# Reading substitutions in a minibinder for a Marinomonas acetyltransferase

The target is a GCN5-related N-acetyltransferase from Marinomonas.

Target sequence: MTPILRTTELIDIDKITALNCMSNPFPWSDRLIKESILNRVSWVLESTSNDSDDGKVVAWLVASSICGQSELELVLVDKAERRKGYAESLLLVWKQWALEHQHDELQLEVRESNNGAIRLYKKMGFEEVGRRKNYYTNDSGKEAACLMSLFLK

Starting binder sequence: MSLRFEEYGGSVKEFLRDQLENLREAAERGDRIARMLIGRIAPLVERAPEDESIEEKIAYLEEALEAVKGMSFSAERDIIQAIEELEAQL

Structure prediction before any mutation:
């Protein structure tokens, strides 16, 4: 079954919190999730499971929009639903939305070790514009964030 | 997860100084929001307390949060996470 892609609604808070708890290796606080839903642009992919009356949020993307710049704040995919193109689907909707709303730049930060995500972002046209040393923690200590931008015409 | 507040030795000043340096680097790359935020954050770094209770550190970070709210998600996120880390110590 192909999940339904739609804009996030306030009623999604509990389902997004569940996704974050189960599938985010560095979970956001409930406060940060709520603030992001209320004050940002975001989209969900919602499963139409045969076993549930309620849909399940299997992916979520949230981004800011300020002064023609949009920053990716988080993209989550349910760990059981990965490698189905869901992250890419959400990223494309974000890019199209940004174009329609007269943005001239998309921005993101990603762990330097996350080669899969970096490859996806490069495929979409992002390029590295900088690094923040020791920005992220990991099991062996700290690692840099790779700062990437996609310049829109 | 961004660098935890504890990595700054419990110092609000050092934490905010790092935020300010990140904003300066972004402004050098042409980030318009970062350029606007330098003026709001730099005075907060200068006035930041050095020896305060956990409650006073939280209050000061809430002031810094208000200065960036609605302007930069990454700055908001980092400050909120610092506040939550301090609140966990209460």
């Amino acid at each position: 079954m192909t999940p339904i892609l739609r804009t996030t609604e306030l009623i999604d808070i509990d389902k997004i919190t569940a996704l974050n708890c189960m599938s985010n290796p560095f979970p956001w606080s409930d406060r940060l999730i709520k603030e992001s839903i209320l004050n940002r642009v975001s989209w969900v992919l919602e499963s139409t499971s045969n076993d549930s009356d309620d849909g399940k949020v299997v992916a979520w993307l949230v981004a800011s929009s300020i002064c023609g710049q949009s920053e990716l704040e988080l993209v989550l995919v349910d760990k059981a639903e990965r490698r189905k193109g869901y992250a890419e689907s959400l990223l494309l909707v974000w890019k199209q939305w940004a174009l329609e709303h007269q943005h001239d730049e998309l921005q993101l930060e990603v762990r330097e070790s996350n080669n899969g995500a970096i490859r996806l972002y490069k495929k979409m046209g992002f390029e590295e514009v900088g690094r923040r040393k020791n920005y992220y923690t990991n099991d062996s200590g700290k690692e840099a964030a790779c700062l990437m931008s996609l310049f829109l015409k | 997860m961004s660098l935890r507040f504890e990595e700054y030795g419990g110092s609000v000043k050092e934490f905010l100084r790092d935020q300010l340096e990140n904003l300066r680097e972004a402004a050098e790359r042409g980030d318009r929001i970062a350029r606007m935020l330098i003026g709001r954050i730099a005075p907060l770094v200068e006035r930041a307390p050095e020896d305060e209770s956990i409650e006073e550190k939280i209050a000061y970070l809430e002031e810094a949060l208000e200065a960036v709210k609605g302007m930069s998600f990454s700055a908001e996120r980092d400050i909120i996470q610092a506040i939550e880390e301090l609140e966990a110590q209460l």

All structures and effects on binding here are computed rather than measured, and reflect how a model judges each interface.

## Design 1: E7H

Binder Glu7, in a loop near the N-terminus, lies against target Lys142 and forms a salt bridge with it. What happens when histidine takes its place?

Prediction: The substitution is tolerated, and the starting binder remains the current lead. His7 still rests on Lys142 and hydrogen bonds to it, so a full negative charge seems unnecessary here.

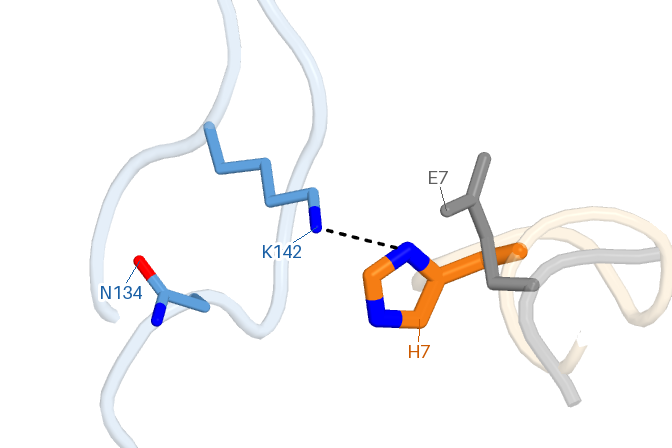
E7H near target Asn134 and Lys142, with the old side chain in gray, the new one in orange and target residues in blue. Dashes in these pictures mark polar contacts in a single prediction; the discussion ignores those that don't recur across predictions.

## Design 2: R29V + E76A + R77Q

Binder Arg29, in helix 1, leans on target Val129. In helix 4, Glu76 pairs with target Arg40, while Arg77 touches Leu32, forms a salt bridge with Glu109 and hydrogen bonds to Tyr135. How does the binder fare without these three charges?

Prediction: It is far less likely to bind, by the model, which cannot place it reliably on the target. Removing two salt bridges is a plausible cause, though no one substitution can be blamed.

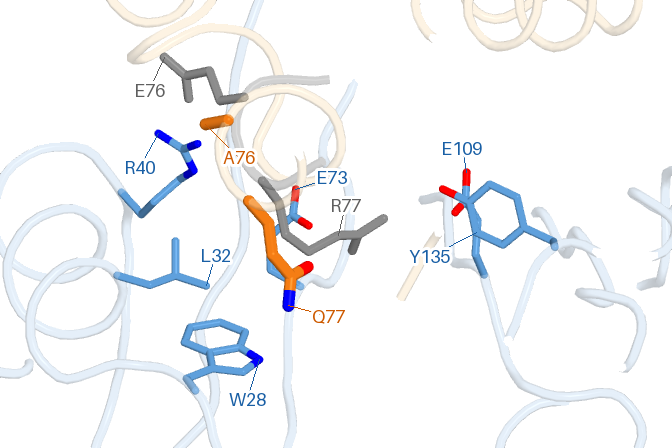
R77Q and E76A with target Trp28, Leu32, Arg40, Glu73, Glu109 and Tyr135.

## Design 3: G70S

Binder Gly70, in the loop before helix 4, only grazes target Ile66. Does a small polar side chain change anything?

Prediction: Serine is tolerated, and the current lead stays. Ser70 is just as marginal to the interface, which suggests room for a hydroxyl but no useful partner for it.

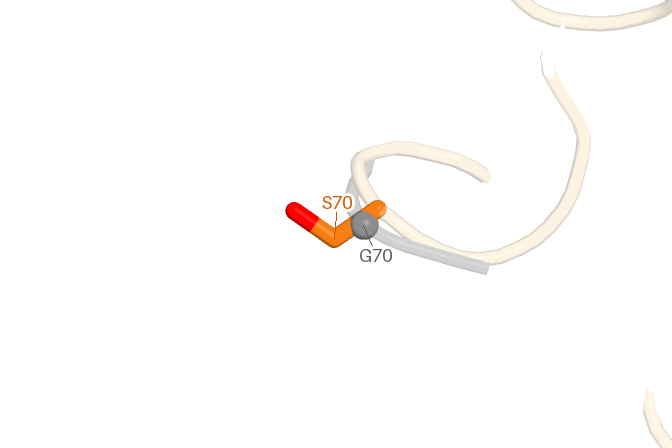
G70S, with no target residue near enough to be drawn.

## Design 4: Q19E + F73N + D78I

Binder Gln19, in helix 1, has no lasting target contact. Loop residue Phe73 sits against target Trp28, Leu32 and Glu73, and Asp78 in helix 4 hydrogen bonds to target Tyr135. What follows from replacing all three?

Prediction: The combination is strongly advantageous and becomes the current lead. The backbone of Asn73 hydrogen bonds to target Arg40, and the residue nestles against Arg40 and Ser64. Glu19 only brushes target Arg132, and Ile78 makes no consistent contact.

Binder Arg77 leaves target Glu109 and Tyr135 to lie on Trp28 and pair with Glu73, while binder Asp18 gains a salt bridge with target Arg132. Arg77 may be moving into space the phenylalanine vacates, but the credit belongs to the three substitutions together.

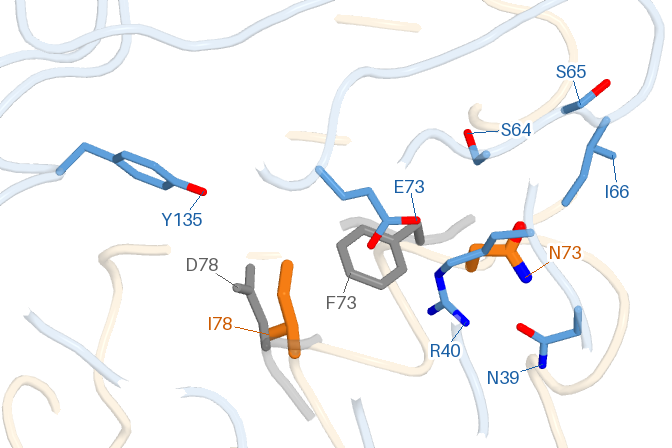
F73N and D78I with target Asn39, Arg40, Ser64, Ile66, Glu73 and Tyr135.

## Design 5: S74A

Binder Ser74, at the start of helix 4, hydrogen bonds to target Glu71. How much does its hydroxyl matter?

Prediction: Alanine makes the design much less likely to bind, by the model. Ala74 scarcely reaches target Glu71 and Glu73, and the bridge from binder Asp18 to target Arg132 also disappears. The hydroxyl probably anchors this end of the helix to the target's acidic strand.

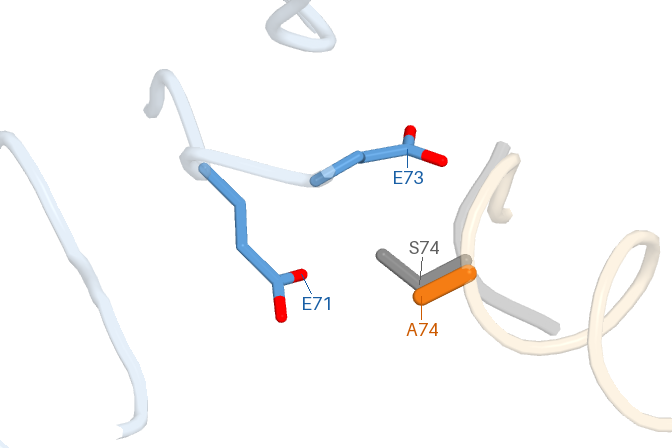
S74A beside target Glu71 and Glu73.

## Design 6: S72A

Binder Ser72, in the loop leading into helix 4, makes glancing contact with target Ile66. What does removing this hydroxyl do?

Prediction: The substitution is advantageous, and this design is now the current lead. Ala72 settles against target Asn39 and Arg40. Binder Leu3 regains a contact with target Lys142, although Ile80 loses one with target Arg31. A methyl group may fit more easily here than a hydroxyl that gives up water without finding a partner.

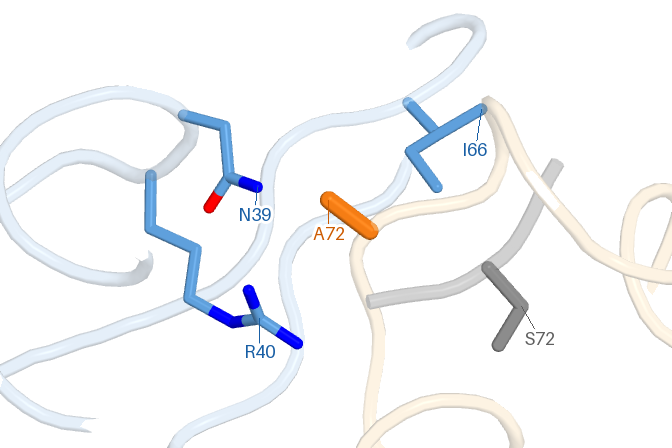
S72A, with the old binder overlaid on the new pose, near target Asn39, Arg40 and Ile66.

## Design 7: M1D + A72L + Q81K

Binder Met1 rests on target Phe26 and shares a backbone hydrogen bond with Thr137. Ala72 touches target Asn39 and Arg40, and Gln81 in helix 4 touches target Leu32. What do two new charges and a larger loop residue bring?

Prediction: They are very damaging and are not kept. Asp1 stays on Phe26 but loses the Thr137 bond, and Lys81 stays on Leu32. Leu72 trades Arg40 for a backbone hydrogen bond to target Ser64, while binder Asn73 comes off target Ile66. Charges beside nonpolar residues or a crowded loop could each be responsible.

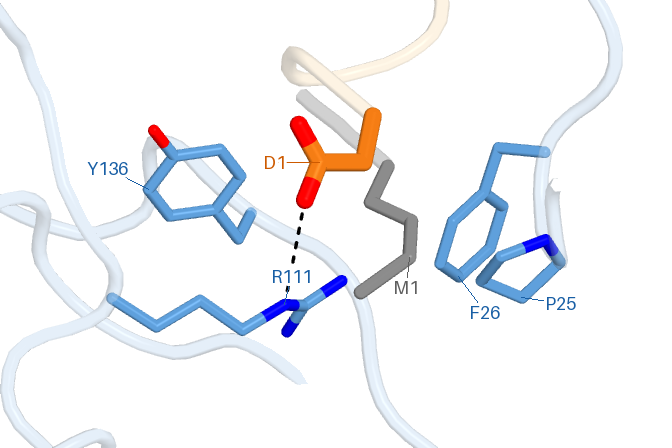
M1D with target Pro25, Phe26, Arg111 and Tyr136.

## Design 8: A72S + N73F + A75M

Binder Ala72 lies against target Asn39 and Arg40. Asn73 bonds to Arg40 through its backbone and touches target Ile66, while Ala75 in helix 4 has no regular contact. What if the loop regains its starting residues and position 75 becomes methionine?

Prediction: By the model, binding becomes far less likely, so the current lead stands. Ser72 only skims Ile66 and Met75 finds no partner. Phe73 meets target Asn39, Arg40 and Ser64 without the backbone bond, and binder Met71 loses Ile66. Undoing S72A probably explains part of the drop, and the ring may also unsettle the loop.

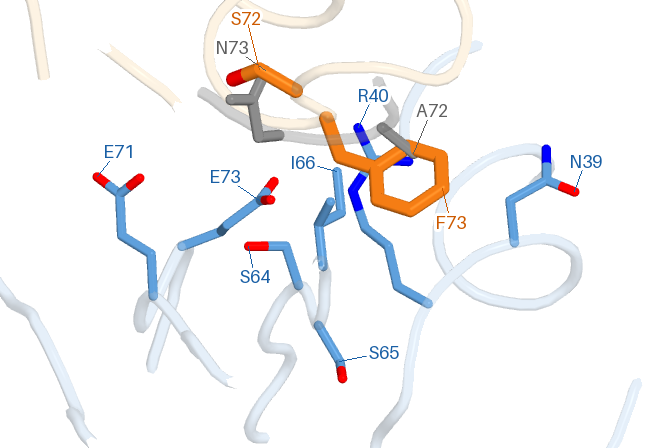
N73F and A72S with target Asn39, Arg40, Ser64, Ile66, Glu71 and Glu73.

## Design 9: D31F

Binder Asp31, in the loop between helices 1 and 2, hydrogen bonds to target Gln69 and Gln107. Can an aromatic ring serve in its place?

Prediction: The substitution is severely damaging, leaving no dependable binding pose. Phenylalanine cannot accept hydrogen bonds from the two glutamine amides as a carboxylate can, and it may be too bulky for the site.

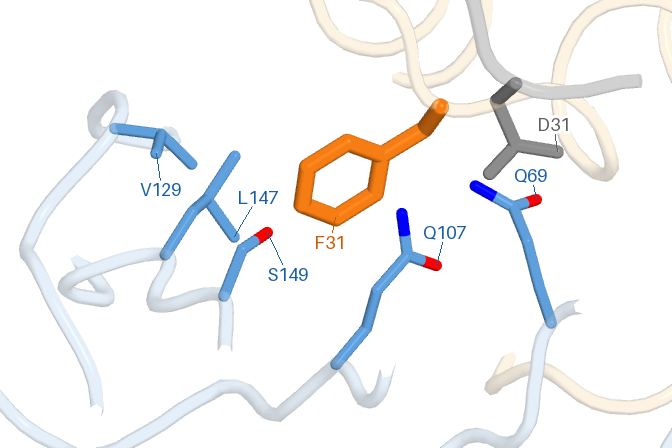
D31F among target Gln69, Gln107, Val129, Leu147 and Ser149.

## Design 10: R29Y + A72V + E84S

Binder Arg29 touches target Val129, Ala72 touches Asn39 and Arg40, and Glu84 in helix 4 hydrogen bonds to target Ser29. How do tyrosine, valine and serine compare?

Prediction: This design is much less likely to bind than the current lead, according to the model. Tyr29 spreads over target Val129, Gly130 and Leu147, Val72 keeps only Arg40, and Ser84 preserves the bond to Ser29. Elsewhere, binder Asp31 loses target Gln107, and binder Glu76 comes close to the like-charged target Glu35. These shifts may outweigh the wider tyrosine contact.

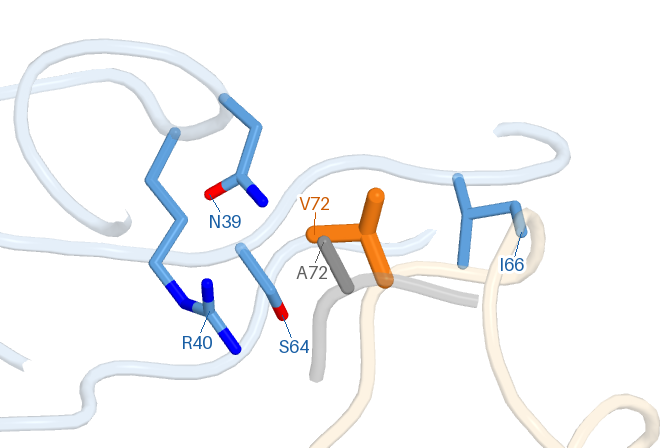
A72V with target Asn39, Arg40, Ser64 and Ile66.

## Design 11: R32P

Binder Arg32, in helix 2, forms a salt bridge with target Asp104 and a hydrogen bond to the Cys67 backbone. It also lies along target Gln69 and bonds to it through its own backbone. What does proline do here?

Prediction: Proline is highly damaging. It holds no stable target contact, and neighbouring Asp31 loses both of its glutamine partners. Lacking arginine's charge, reach and backbone NH, it probably dismantles the whole polar network.

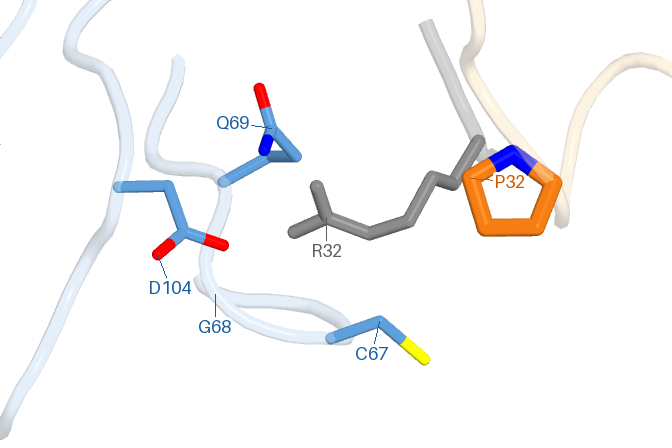
R32P with target Cys67, Gly68, Gln69 and Asp104.

## Design 12: E19L

Binder Glu19, in helix 1, is at the very edge of contact with target Arg132. What comes of making it hydrophobic?

Prediction: The design is more likely to bind, by the model, and takes over as the current lead. Leu19 has no persistent target contact, but the binder's N-terminus rearranges. Met1 makes backbone hydrogen bonds to target Glu71 and Glu109, and Ser2 replaces Leu3 in bonding to target Tyr135. Leucine may steady the binder's own fold, though its contacts do not explain the gain.

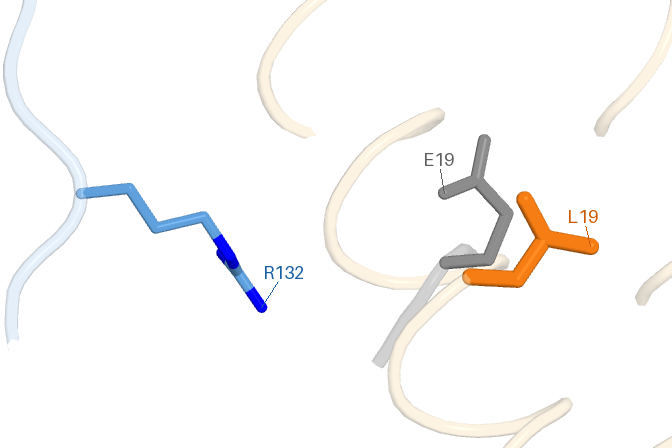
E19L near target Arg132.

## Design 13: R77V

Binder Arg77 lies on target Trp28 and Leu32 and pairs with target Glu73. Is a purely nonpolar side chain enough?

Prediction: Valine is damaging, though less so than proline at position 32. Val77 keeps Trp28 and Leu32 but loses the salt bridge, and binder Met71 and Asn73 slip off target Ile66. Arginine seems to suit this spot by offering both a nonpolar stem and a charged tip.

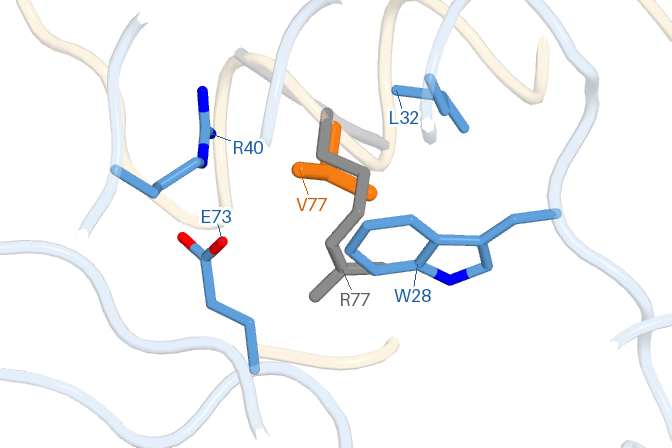
R77V with target Trp28, Leu32, Arg40 and Glu73.

## Design 14: E21Y + D31S + A72S

Binder Glu21, in helix 1, just brushes target Arg132. Asp31 bonds to target Gln69 and Gln107, and Ala72 rests on Asn39. What happens with a hydroxyl-bearing residue at each position?

Prediction: The set is very damaging and is left behind. Tyr21 finds no firm contact, Ser31 hardly reaches Gln69, and Ser72 only grazes target Ile66. Binder Glu25 also loses its salt bridge to Arg132. Serine at 31 is probably too short to span both glutamines, and serine at 72 has already compared poorly with alanine.

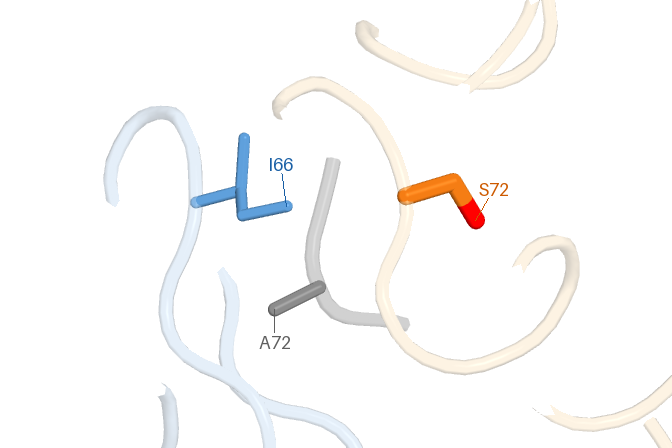
A72S beside target Ile66, with the old binder superimposed on the new pose.

## Design 15: I80F

Binder Ile80, in helix 4, sits against target Arg31 and Leu32. Does a larger hydrophobic side chain make a difference?

Prediction: Phenylalanine is tolerated, without displacing the current lead. It touches the same two residues, suggesting that this patch accepts extra bulk without rewarding it.

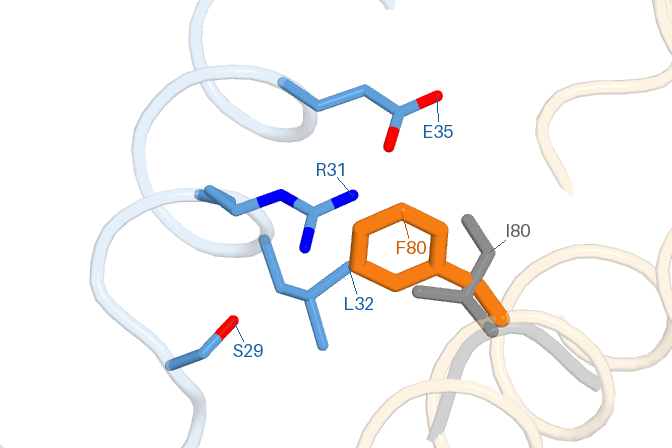
I80F with target Ser29, Arg31, Leu32 and Glu35.

## Design 16: S2N

Binder Ser2 hydrogen bonds to target Tyr135 through its backbone. How does asparagine do here?

Prediction: The design is about as likely to bind, by the model, so Ser2 stays. Asn2 makes the same bond, as one might expect of a main-chain contact.

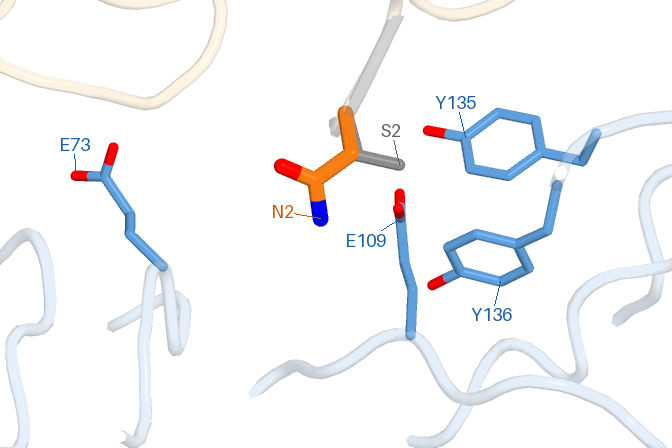
S2N with target Glu73, Glu109, Tyr135 and Tyr136.

## Design 17: R4N + E21R + A72P

Binder Arg4, in the N-terminal loop, lies on target Phe26. Glu21 skirts target Arg132, and Ala72 touches Asn39. What is the effect of a shorter side chain, a reversed charge and a proline?

Prediction: Together they are strongly damaging. Neither Asn4 nor Arg21 holds a target contact, and binder Arg29 leaves target Val129, though Pro72 touches both Asn39 and Arg40. The lost Phe26 contact, a positive charge near Arg132 or a stiffer loop could each contribute.

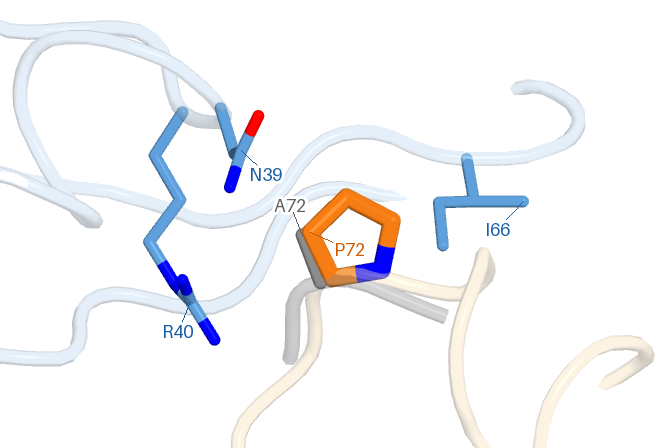
A72P with target Asn39, Arg40 and Ile66.

## The resulting binder

Design 12 is the best overall, carrying Q19L + S72A + F73N + D78I relative to the start. By the model, it is far more likely to bind than the starting binder, and its interface is predicted with confidence.

Final binder sequence: MSLRFEEYGGSVKEFLRDLLENLREAAERGDRIARMLIGRIAPLVERAPEDESIEEKIAYLEEALEAVKGMANSAERIIIQAIEELEAQL

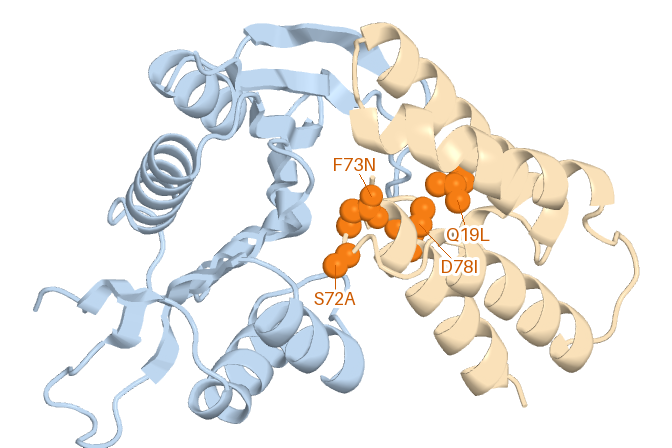
The whole final complex, with the target in pale blue, the binder in pale orange and side chains that differ from the start as orange spheres.

## What this target wants from a binder

The predictions favor keeping the polar anchors. Binder Asp31 supplies a compact acceptor for target Gln69 and Gln107, Arg32 a long positive side chain for Asp104 and the Cys67 backbone, and Ser74 a hydroxyl for Glu71. Binder Arg77 both covers target Trp28 and Leu32 and pairs with Glu73. Acidic residues at binder positions 18 and 25 meet target Arg132, and one at 76 meets Arg40, although none is tested alone.

In the loop before helix 4, the model prefers alanine to serine at binder position 72. Leucine, valine and proline there appear only in unfavorable combinations. Asn73 and Ile78 belong to a favorable combination, and leucine is preferred to glutamate at 19, apparently for an indirect reason. Positions 2, 7, 70 and 80 each accept the one alternative tried.

The changes to avoid, by these predictions, are an aromatic ring at 31, proline at 32, and loss of the hydroxyl at 74 or the charge at 77.